# Covering a recognition domain with two helices: what each side chain does

## The surface being covered

The binder lies across a broad, mostly greasy face of its target, built from a short helix, the loop that follows it, and one side of the long helix that ends the chain. The target is a bacterial HTH merR-type domain-containing protein, and MerR-family proteins typically use such domains to bind DNA.

Target sequence: MANSKTIIHHSLFAEKEVEMDKKERQRRGLLKIGEVAKLCGVPKSTIRYYTDMGILKYVARTPGGVRLYPARETLMKMEMIKSLNKRRFTLKEIIEKLKK

The binder is a minibinder of 81 residues, mainly two helices. Starting binder sequence: HEEEEEEEKEEEKERMRQKFIAEIEEIMDELMEMKEELVELIKEAKKEGDKEKREIAEEVAEEVKELQKMASFMLEILRSQ

The two are predicted to dock like this:
């Protein structure tokens, strides 16, 4: 009884802990760090790394300390990072083939 | 004691940011080199009448330009922190 009411509804908004259920998070476009990692196909540690550098920013924490990220901005930034790393190498390969 | 720990965390984040800035700047240098190579490849393709090589090189040049825009955007974000 006591364990279900406290954990399920805790969340942070604007660096405060704000109680927010899953439907409210989805309506506001907020993703847990694990959800961001899954959607981007990277480990959570990668999301933490980019957060520590200031590229990604979370706007709240759940009562359990889980970071909440704005989905649209976060996924857009992650796609840009992927493009700089992956597509750049592909273009270099194409250039080298053209030189031959 | 707790203020000192918070200051150390902020300093570490700043160091990580500066390191990433340097990495993006290196990527910008690389993209510029690629652009210069593509200019030469386009010149060669035109001289040789190789339409396929020219079209591919021009398409790659547009993609390099897009990557330059993304790198510039990332640098703006990092430097505005």
């Amino acid at each position: 009884m006591a364990n279900s009411k406290t954990i399920i509804h805790h969340s942070l908004f604007a660096e405060k802990e704000v109680e927010m259920d899953k439907k409210e998070r989805q309506r506001r476009g907020l993703l847990k760090i694990g959800e961001v990692a899954k959607l981007c196909g990277v480990p959570k540690s990668t999301i933490r790394y980019y957060t520590d550098m200031g590229i990604l920013k979370y706007v709240a924490r759940t009562p359990g300390g889980v970071r909440l990220y704005p989905a649209r901005e976060t996924l857009m930034k992650m796609e840009m990072i992927k493009s700089l790393n992956k597509r750049r190498f592909t273009l270099k390969e194409i250039i080298e083939k053209l030189k031959k | 004691h707790e203020e000192e720990e918070e200051e150390e965390k902020e300093e570490e984040k700043e160091r990580m940011r500066q390191k990433f800035i340097a990495e993006i700047e290196e990527i910008m240098d690389e993209l510029m080199e690629m652009k210069e190579e593509l200019v030469e490849l386009i010149k060669e393709a035109k001289k040789e009448g190789d339409k396929e090589k020219r079209e591919i090189a021009e398409e790659v040049a547009e993609e390099v330009k897009e990557l330059q825009k993304m790198a510039s955007f990332m640098l703006e974000i990092l430097r505005s922190q």

On the target, the short helix and loop offer Y49, Y50, M53, G54, I55 and K57. The long helix offers a hydrophobic stripe including M80, L84, L91, I95 and L98, edged by positive charges such as R87, R88, K92 and K99. Binder helix 1 runs from M16, near Y49, to L41, near L98. Helix 2 runs back the other way, and its tail ends beside the loop.

All structures and outcomes here are computed: each edit is judged by comparing a prediction model's interface scores, not by a laboratory measurement. Each mutant is compared with the best design so far, the baseline.

## Helix 2 and the tail

Can a flexible side chain replace a branched one at the center of helix 2? The edit is L67M, and in the baseline L67 packs against the target's S83, L84 and R88. The mutant is predicted to bind about as well, so the baseline stays. M67 keeps all three contacts and also reaches R87 and L91, probably because methionine is also hydrophobic and similar in size.

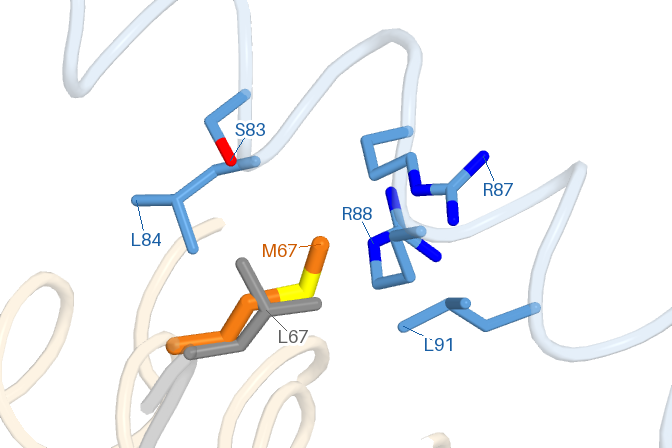
L67M beside the target's S83, L84, R87, R88 and L91, with the old side chain in gray, the new one in orange and the target's residues in blue. Dashes in these pictures mark polar contacts in a single prediction; the description keeps to bonds found in a majority of the models.

Does the last residue need to be polar? Q81L removes a side chain that hydrogen-bonds to the target's K57. In silico, the mutant performs on a par with the baseline, which is kept. L81 rests on G54 instead, so a nonpolar contact may make up for the lost hydrogen bond.

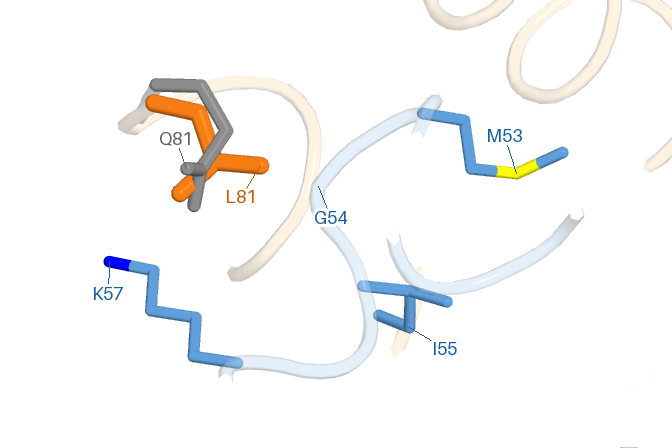
Q81L beside the target's M53, G54, I55 and K57.

## The patch around M53 and I55

What if two greasy residues facing the loop turn polar together? The edits are F20S, where F20 packs on the target's Y50, M53 and I55, and L78R, where L78 also packs on I55. The double mutant is expected to be a far weaker binder, and neither edit is kept. S20 touches only M53, while R78 hydrogen-bonds to the backbone of M53 and packs on G54. Trading hydrophobic for polar surface beside I55 is a likely cause, though the pair cannot say which edit matters more.

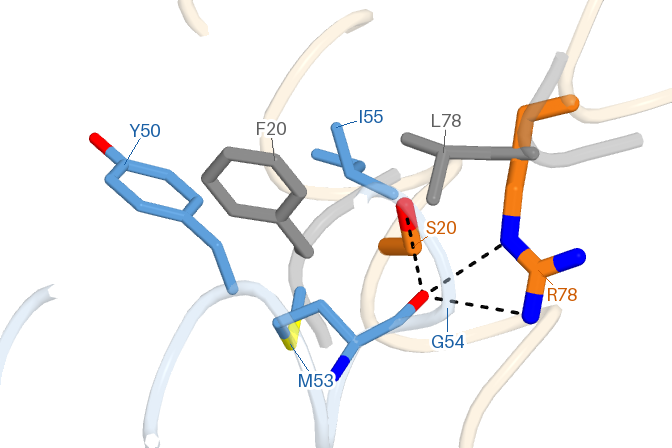
F20S and L78R beside the target's Y50, M53, G54 and I55.

How much does the methionine at the edge of this patch contribute? M16R replaces a side chain that packs on the target's Y49 and D52. The mutant comes out level with the baseline, which is unchanged. R16 makes only marginal contact with Y49, D52 and M53, which suggests that this edge asks little of the binder.

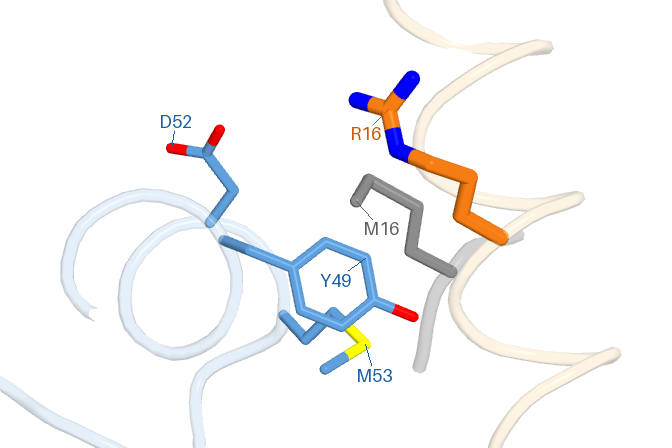
M16R beside the target's Y49, D52 and M53.

## Helix 1 and its partner, from Y50 to L98

Can the far end take a charge and a larger ring at once? L38K changes a leucine on the target's I95, and I56Y changes a helix 2 isoleucine on L98. Together they are predicted to impair binding severely, and both are dropped. The model no longer places the binder with confidence, so there are no new contacts to read. A charged lysine suits a greasy neighbor like I95 poorly, but I56Y could be just as responsible.

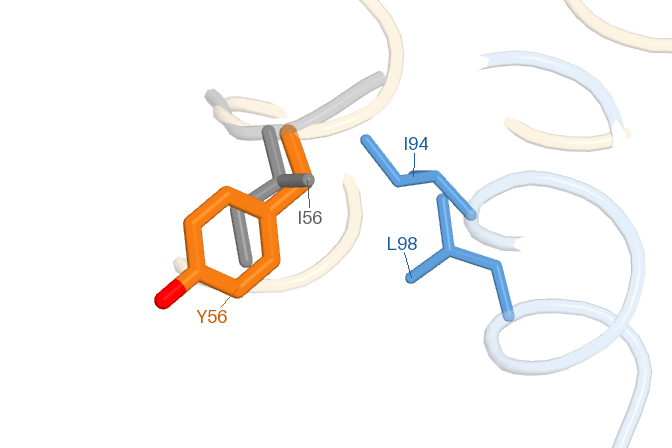
I56Y beside the target's I94 and L98.

Would reshaping the hydrophobic side chains here, without adding charge, be easier to accept? M34F alters a residue on the target's L91, K92 and I95, while L38I alters its neighbor on I95. This mutant underperforms the baseline in silico, so M34 and L38 remain. Yet F34 keeps its contacts and adds R88, and I38 still meets I95. The only listed loss is L31's contact with R88, so the contacts do not really explain the drop.

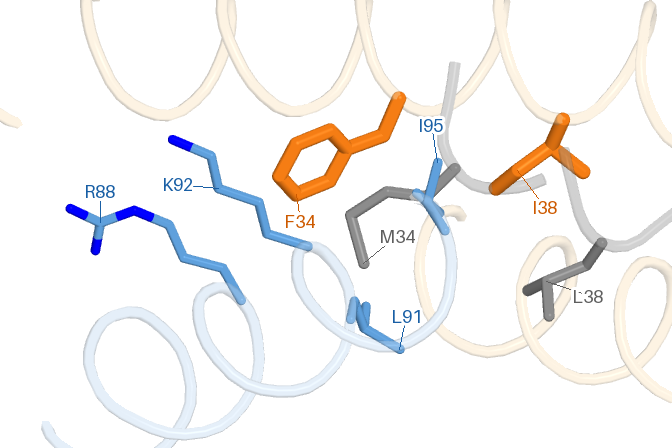
M34F and L38I beside the target's R88, L91, K92 and I95.

Is it enough for residue 20 to be hydrophobic, or does the ring matter? F20I tests this alone, replacing the phenylalanine on the target's Y50, M53 and I55. Predicted binding falls sharply, and F20 is retained. The confident pose disappears as well. Isoleucine is greasy but smaller and has no aromatic ring, so it probably fills this patch less well.

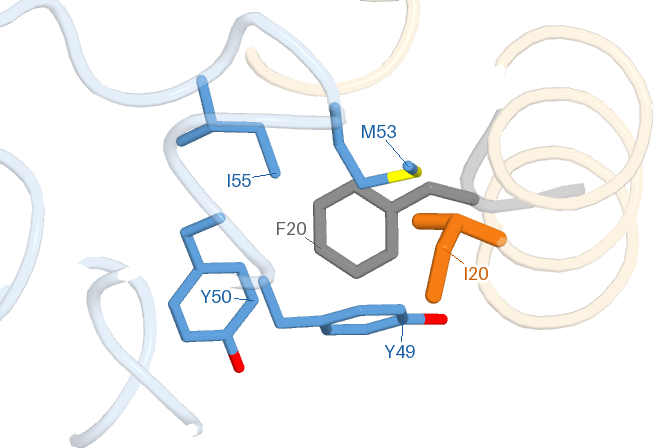
F20I beside the target's Y49, Y50, M53 and I55.

Can the end of helix 1 carry a negative charge? L41E replaces a leucine that packs on the target's L98 and K99. The mutant is expected to bind about as strongly as the baseline, which stays in place. E41 still touches both residues, and binder residue K53 gains a hydrogen bond to the backbone of L98. An acidic group beside the positively charged K99 is a reasonable match, which may offset the lost greasy surface.

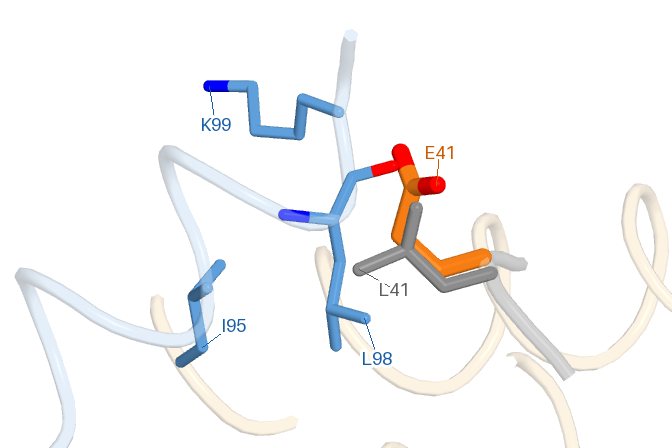
L41E beside the target's I95, L98 and K99.

## Helix 1 beside the loop

Could a residue at the margin do more for the interface? R17F swaps an arginine that only grazes the target's M53 for an aromatic ring. The mutant outperforms the baseline in silico, and F17 is carried forward. The new ring packs on G54 and I55, while K13 now reaches M53 and F20 reaches I81. The likely gain is extra hydrophobic cover over the loop, next to F20.

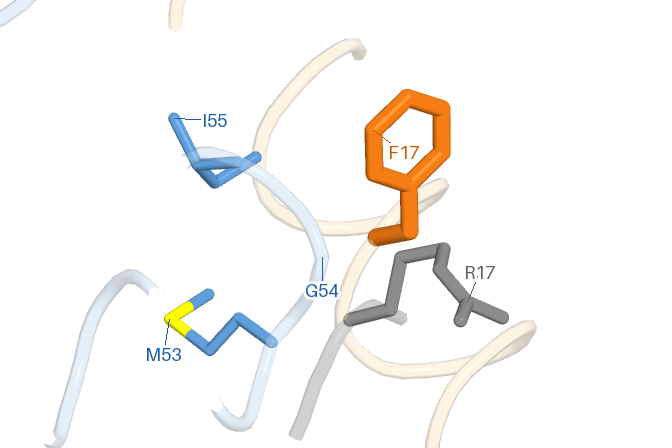
R17F beside the target's M53, G54 and I55.

With F17 in place, can helix 1 take two more polar residues? M16N changes a methionine now packed on the target's M53, and L31R changes a leucine on R88. The pair is predicted to impair binding, and the baseline keeps M16 and L31. N16 still touches M53, but R31 finds no steady partner. Placing one positive charge near another, R88, may well be unfavorable, though M16N has not been tested alone.

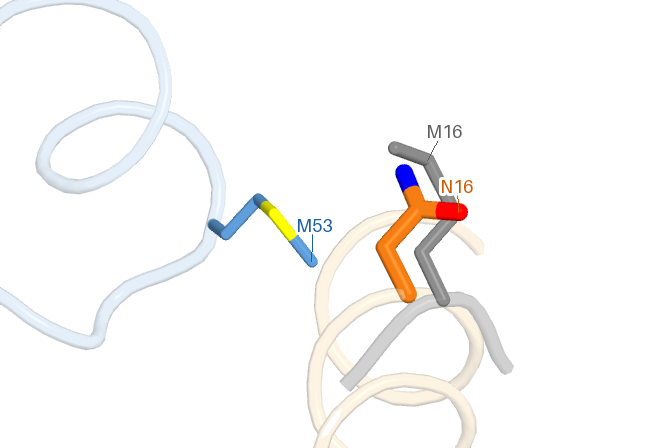
M16N beside the target's M53.

What does a smaller greasy residue do at position 20, combined with a lysine at 38? F20V replaces the ring on the target's Y50, M53, I55 and I81, and L38K again replaces the leucine on I95. The double mutant is expected to be a much weaker binder, so neither edit stays. Once more there is no reliable pose. Losing the aromatic bulk is a plausible contributor, as is burying a charge, and the pair does not separate them.

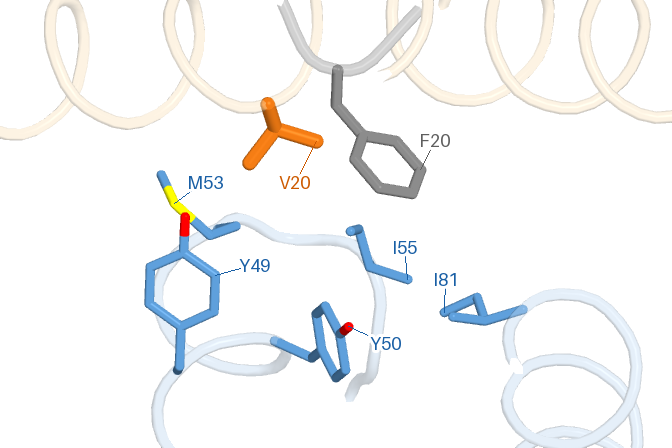
F20V beside the target's Y49, Y50, M53, I55 and I81.

## Between the two helices

Can both helices take on more hydrophobic bulk? K13L changes a lysine packed on the target's M53, and L67F changes the leucine on S83, L84, R87 and R88. The mutant falls far behind the baseline in silico, and K13 and L67 are kept. The predicted placement is lost too. Phenylalanine may be too large where leucine and methionine both fit, but K13L could share the blame.

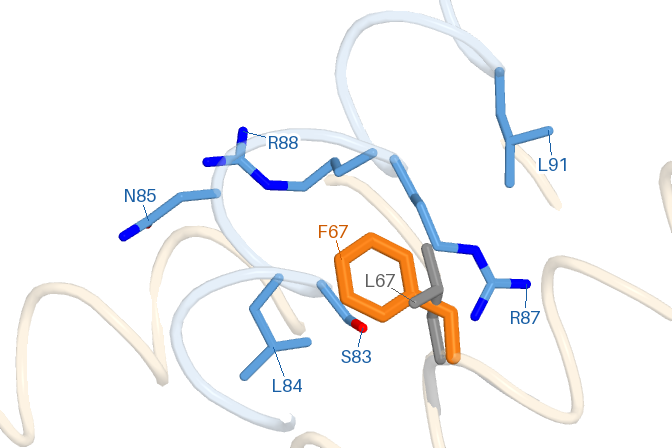
L67F laid onto the earlier design's pose, beside the target's S83, L84, N85, R87, R88 and L91.

What if helix 2 is trimmed instead? V60A shrinks a valine on the target's L91, I94 and I95, and M74L reshapes a methionine on K77, M80 and I81. This pair is predicted to improve binding, and both edits join the baseline. That is not obvious from the contacts: A60 barely meets L91 and I94, and L74 keeps only M80. V64 does gain L91, and E37 no longer sits near the like-charged E96. Which edit helps, or whether both do, remains open.

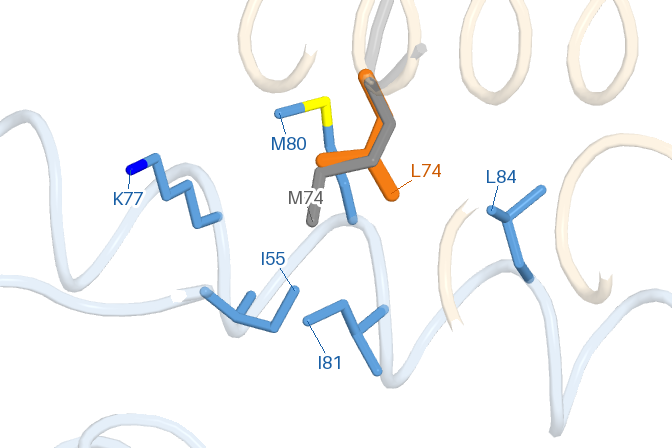
M74L beside the target's I55, K77, M80, I81 and L84.

## The tail and the M53 edge

Does the tail behave the same way in this changed baseline? Q81L returns, but Q81 now hydrogen-bonds to the backbone of the target's G54 and to K77, and packs on K57. This time the mutant is expected to be a far weaker binder, so the glutamine stays. L81 keeps only the K57 contact. Leucine's side chain cannot hydrogen-bond, and here there is more such bonding to lose than in the starting design.

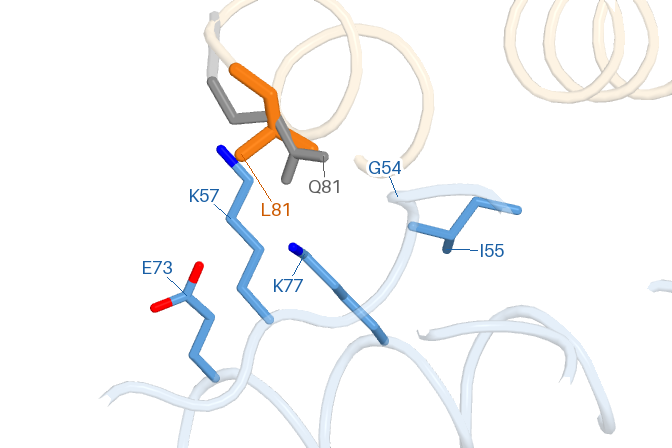
Q81L beside the target's G54, I55, K57, E73 and K77.

Can the M53 edge take a negative charge as well? M16E replaces the methionine that packs on the target's M53. Predicted binding is essentially unchanged, and the baseline keeps M16. E16 still packs on M53, which fits the earlier hint that this edge tolerates charge of either sign.

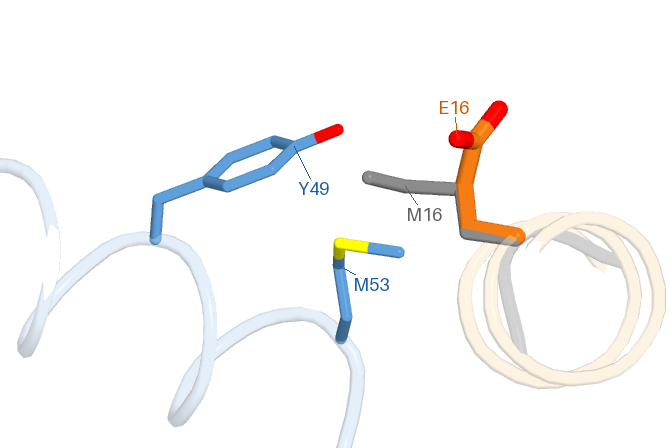
M16E beside the target's Y49 and M53, with the old binder laid onto the new pose.

## Both helices along the target's long helix

What if a charge moves from helix 1 to helix 2? E37L removes a glutamate that packs on the target's I95 and forms a salt bridge with K99, while A60E adds one where alanine barely meets L91 and I94. The mutant underperforms in silico, and neither edit is adopted. L37 only brushes I95, and E60 packs on I94. The lost salt bridge and a charge set against greasy I94 are both possible reasons.

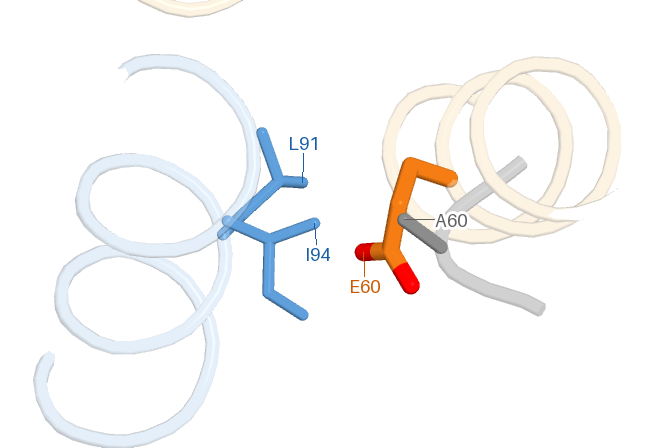
A60E beside the target's L91 and I94.

How polar can helix 2 become? A60S makes a small change beside the target's L91 and I94, and L74K replaces the leucine on M80 with a lysine. Together they are predicted to weaken binding greatly, so A60 and L74 remain. S60 sits much as A60 did, and K74 packs on M80 while hydrogen-bonding to its backbone. Elsewhere, K13 loses M53 and F17 loses G54 and I55. A charge in a hydrophobic setting is a plausible culprit, but L74K is not isolated.

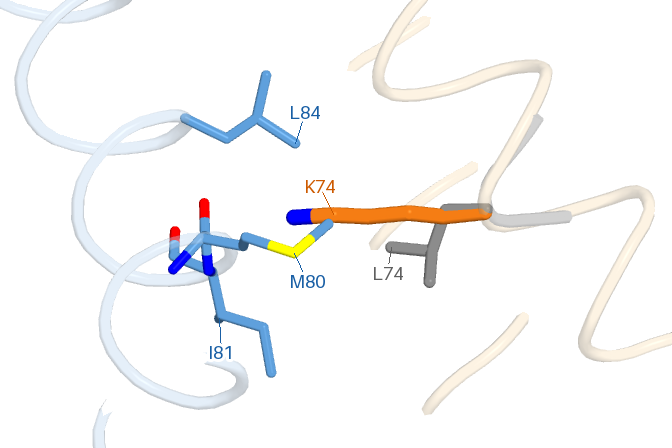
L74K beside the target's M80, I81 and L84, with the old binder laid onto the new pose.

Are the salt bridges in the middle of helix 1 essential? E30G deletes a side chain that packs on the target's R88 and K92 and forms salt bridges with both. Even so, the mutant is level with the baseline in predicted binding, and E30 is kept. G30 makes no steady contact. These charges may be exposed enough to water that pairing them adds little.

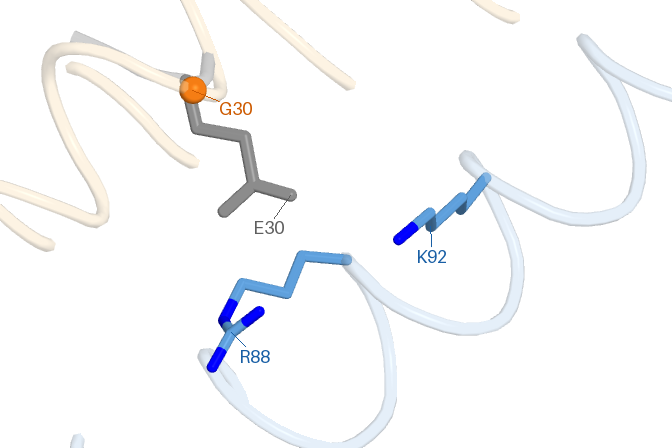
E30G beside the target's R88 and K92.

Does position 34 need its long methionine? M34I shortens a side chain that packs on the target's L91, K92 and I95. The mutant ranks alongside the baseline, which again stands. I34 holds only I95, so that greasy contact may be enough here.

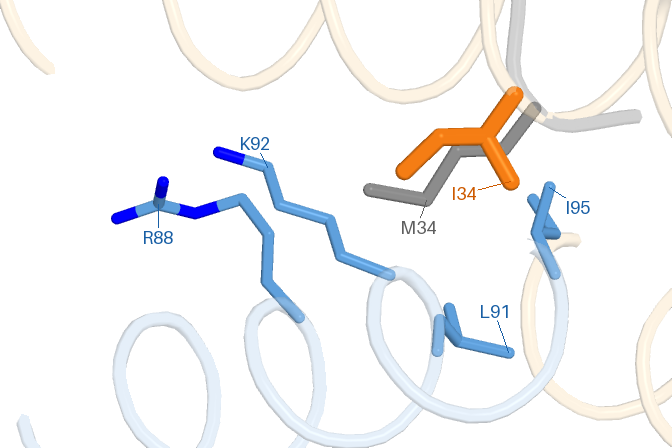
M34I beside the target's R88, L91, K92 and I95.

The overall best is therefore the baseline carrying R17F, V60A and M74L, predicted to be a far stronger binder than the starting design. Final binder sequence: HEEEEEEEKEEEKERMFQKFIAEIEEIMDELMEMKEELVELIKEAKKEGDKEKREIAEEAAEEVKELQKMASFLLEILRSQ

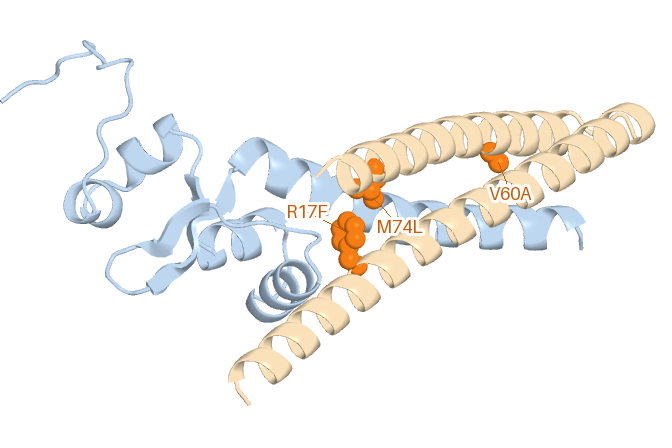
The whole final complex, with the target in pale blue, the binder in pale orange, and the side chains that differ from the start as orange spheres.

## What this target wants from a binder

The predictions favor an aromatic anchor on the patch formed by the target's Y50, M53, I55 and I81. F20 fills that role, and isoleucine alone is enough to spoil the prediction; serine and valine also fare badly, though each came with a second edit. A second ring at position 17, over G54 and I55, is the clearest single gain.

Along the target's long helix, they favor hydrophobic side chains of moderate size. Leucine or methionine suits position 67, and methionine or isoleucine suits 34. Phenylalanine appears only in losing pairs at both positions, so avoiding it there is a cautious choice. Leucine is also the safer option at 38, since lysine and isoleucine there were likewise tried only in losing pairs. On helix 2, alanine at 60 and leucine at 74 work well together, while polar replacements at these positions appear only in weaker combinations.

The edges are more forgiving. Position 16 accepts arginine or glutamate, position 41 accepts glutamate near K99, and E30 can lose its salt bridges at little predicted cost. E37's salt bridge is worth keeping for now, because it was removed only alongside A60E. The predictions also advise against adding positive charge near R88, with the caveat that L31R was never tried alone.

The tail shows why context matters: Q81L is neutral in the starting design but costly once Q81 bonds to both G54 and K77. In the final design, a polar residue that can hydrogen-bond is the better choice there.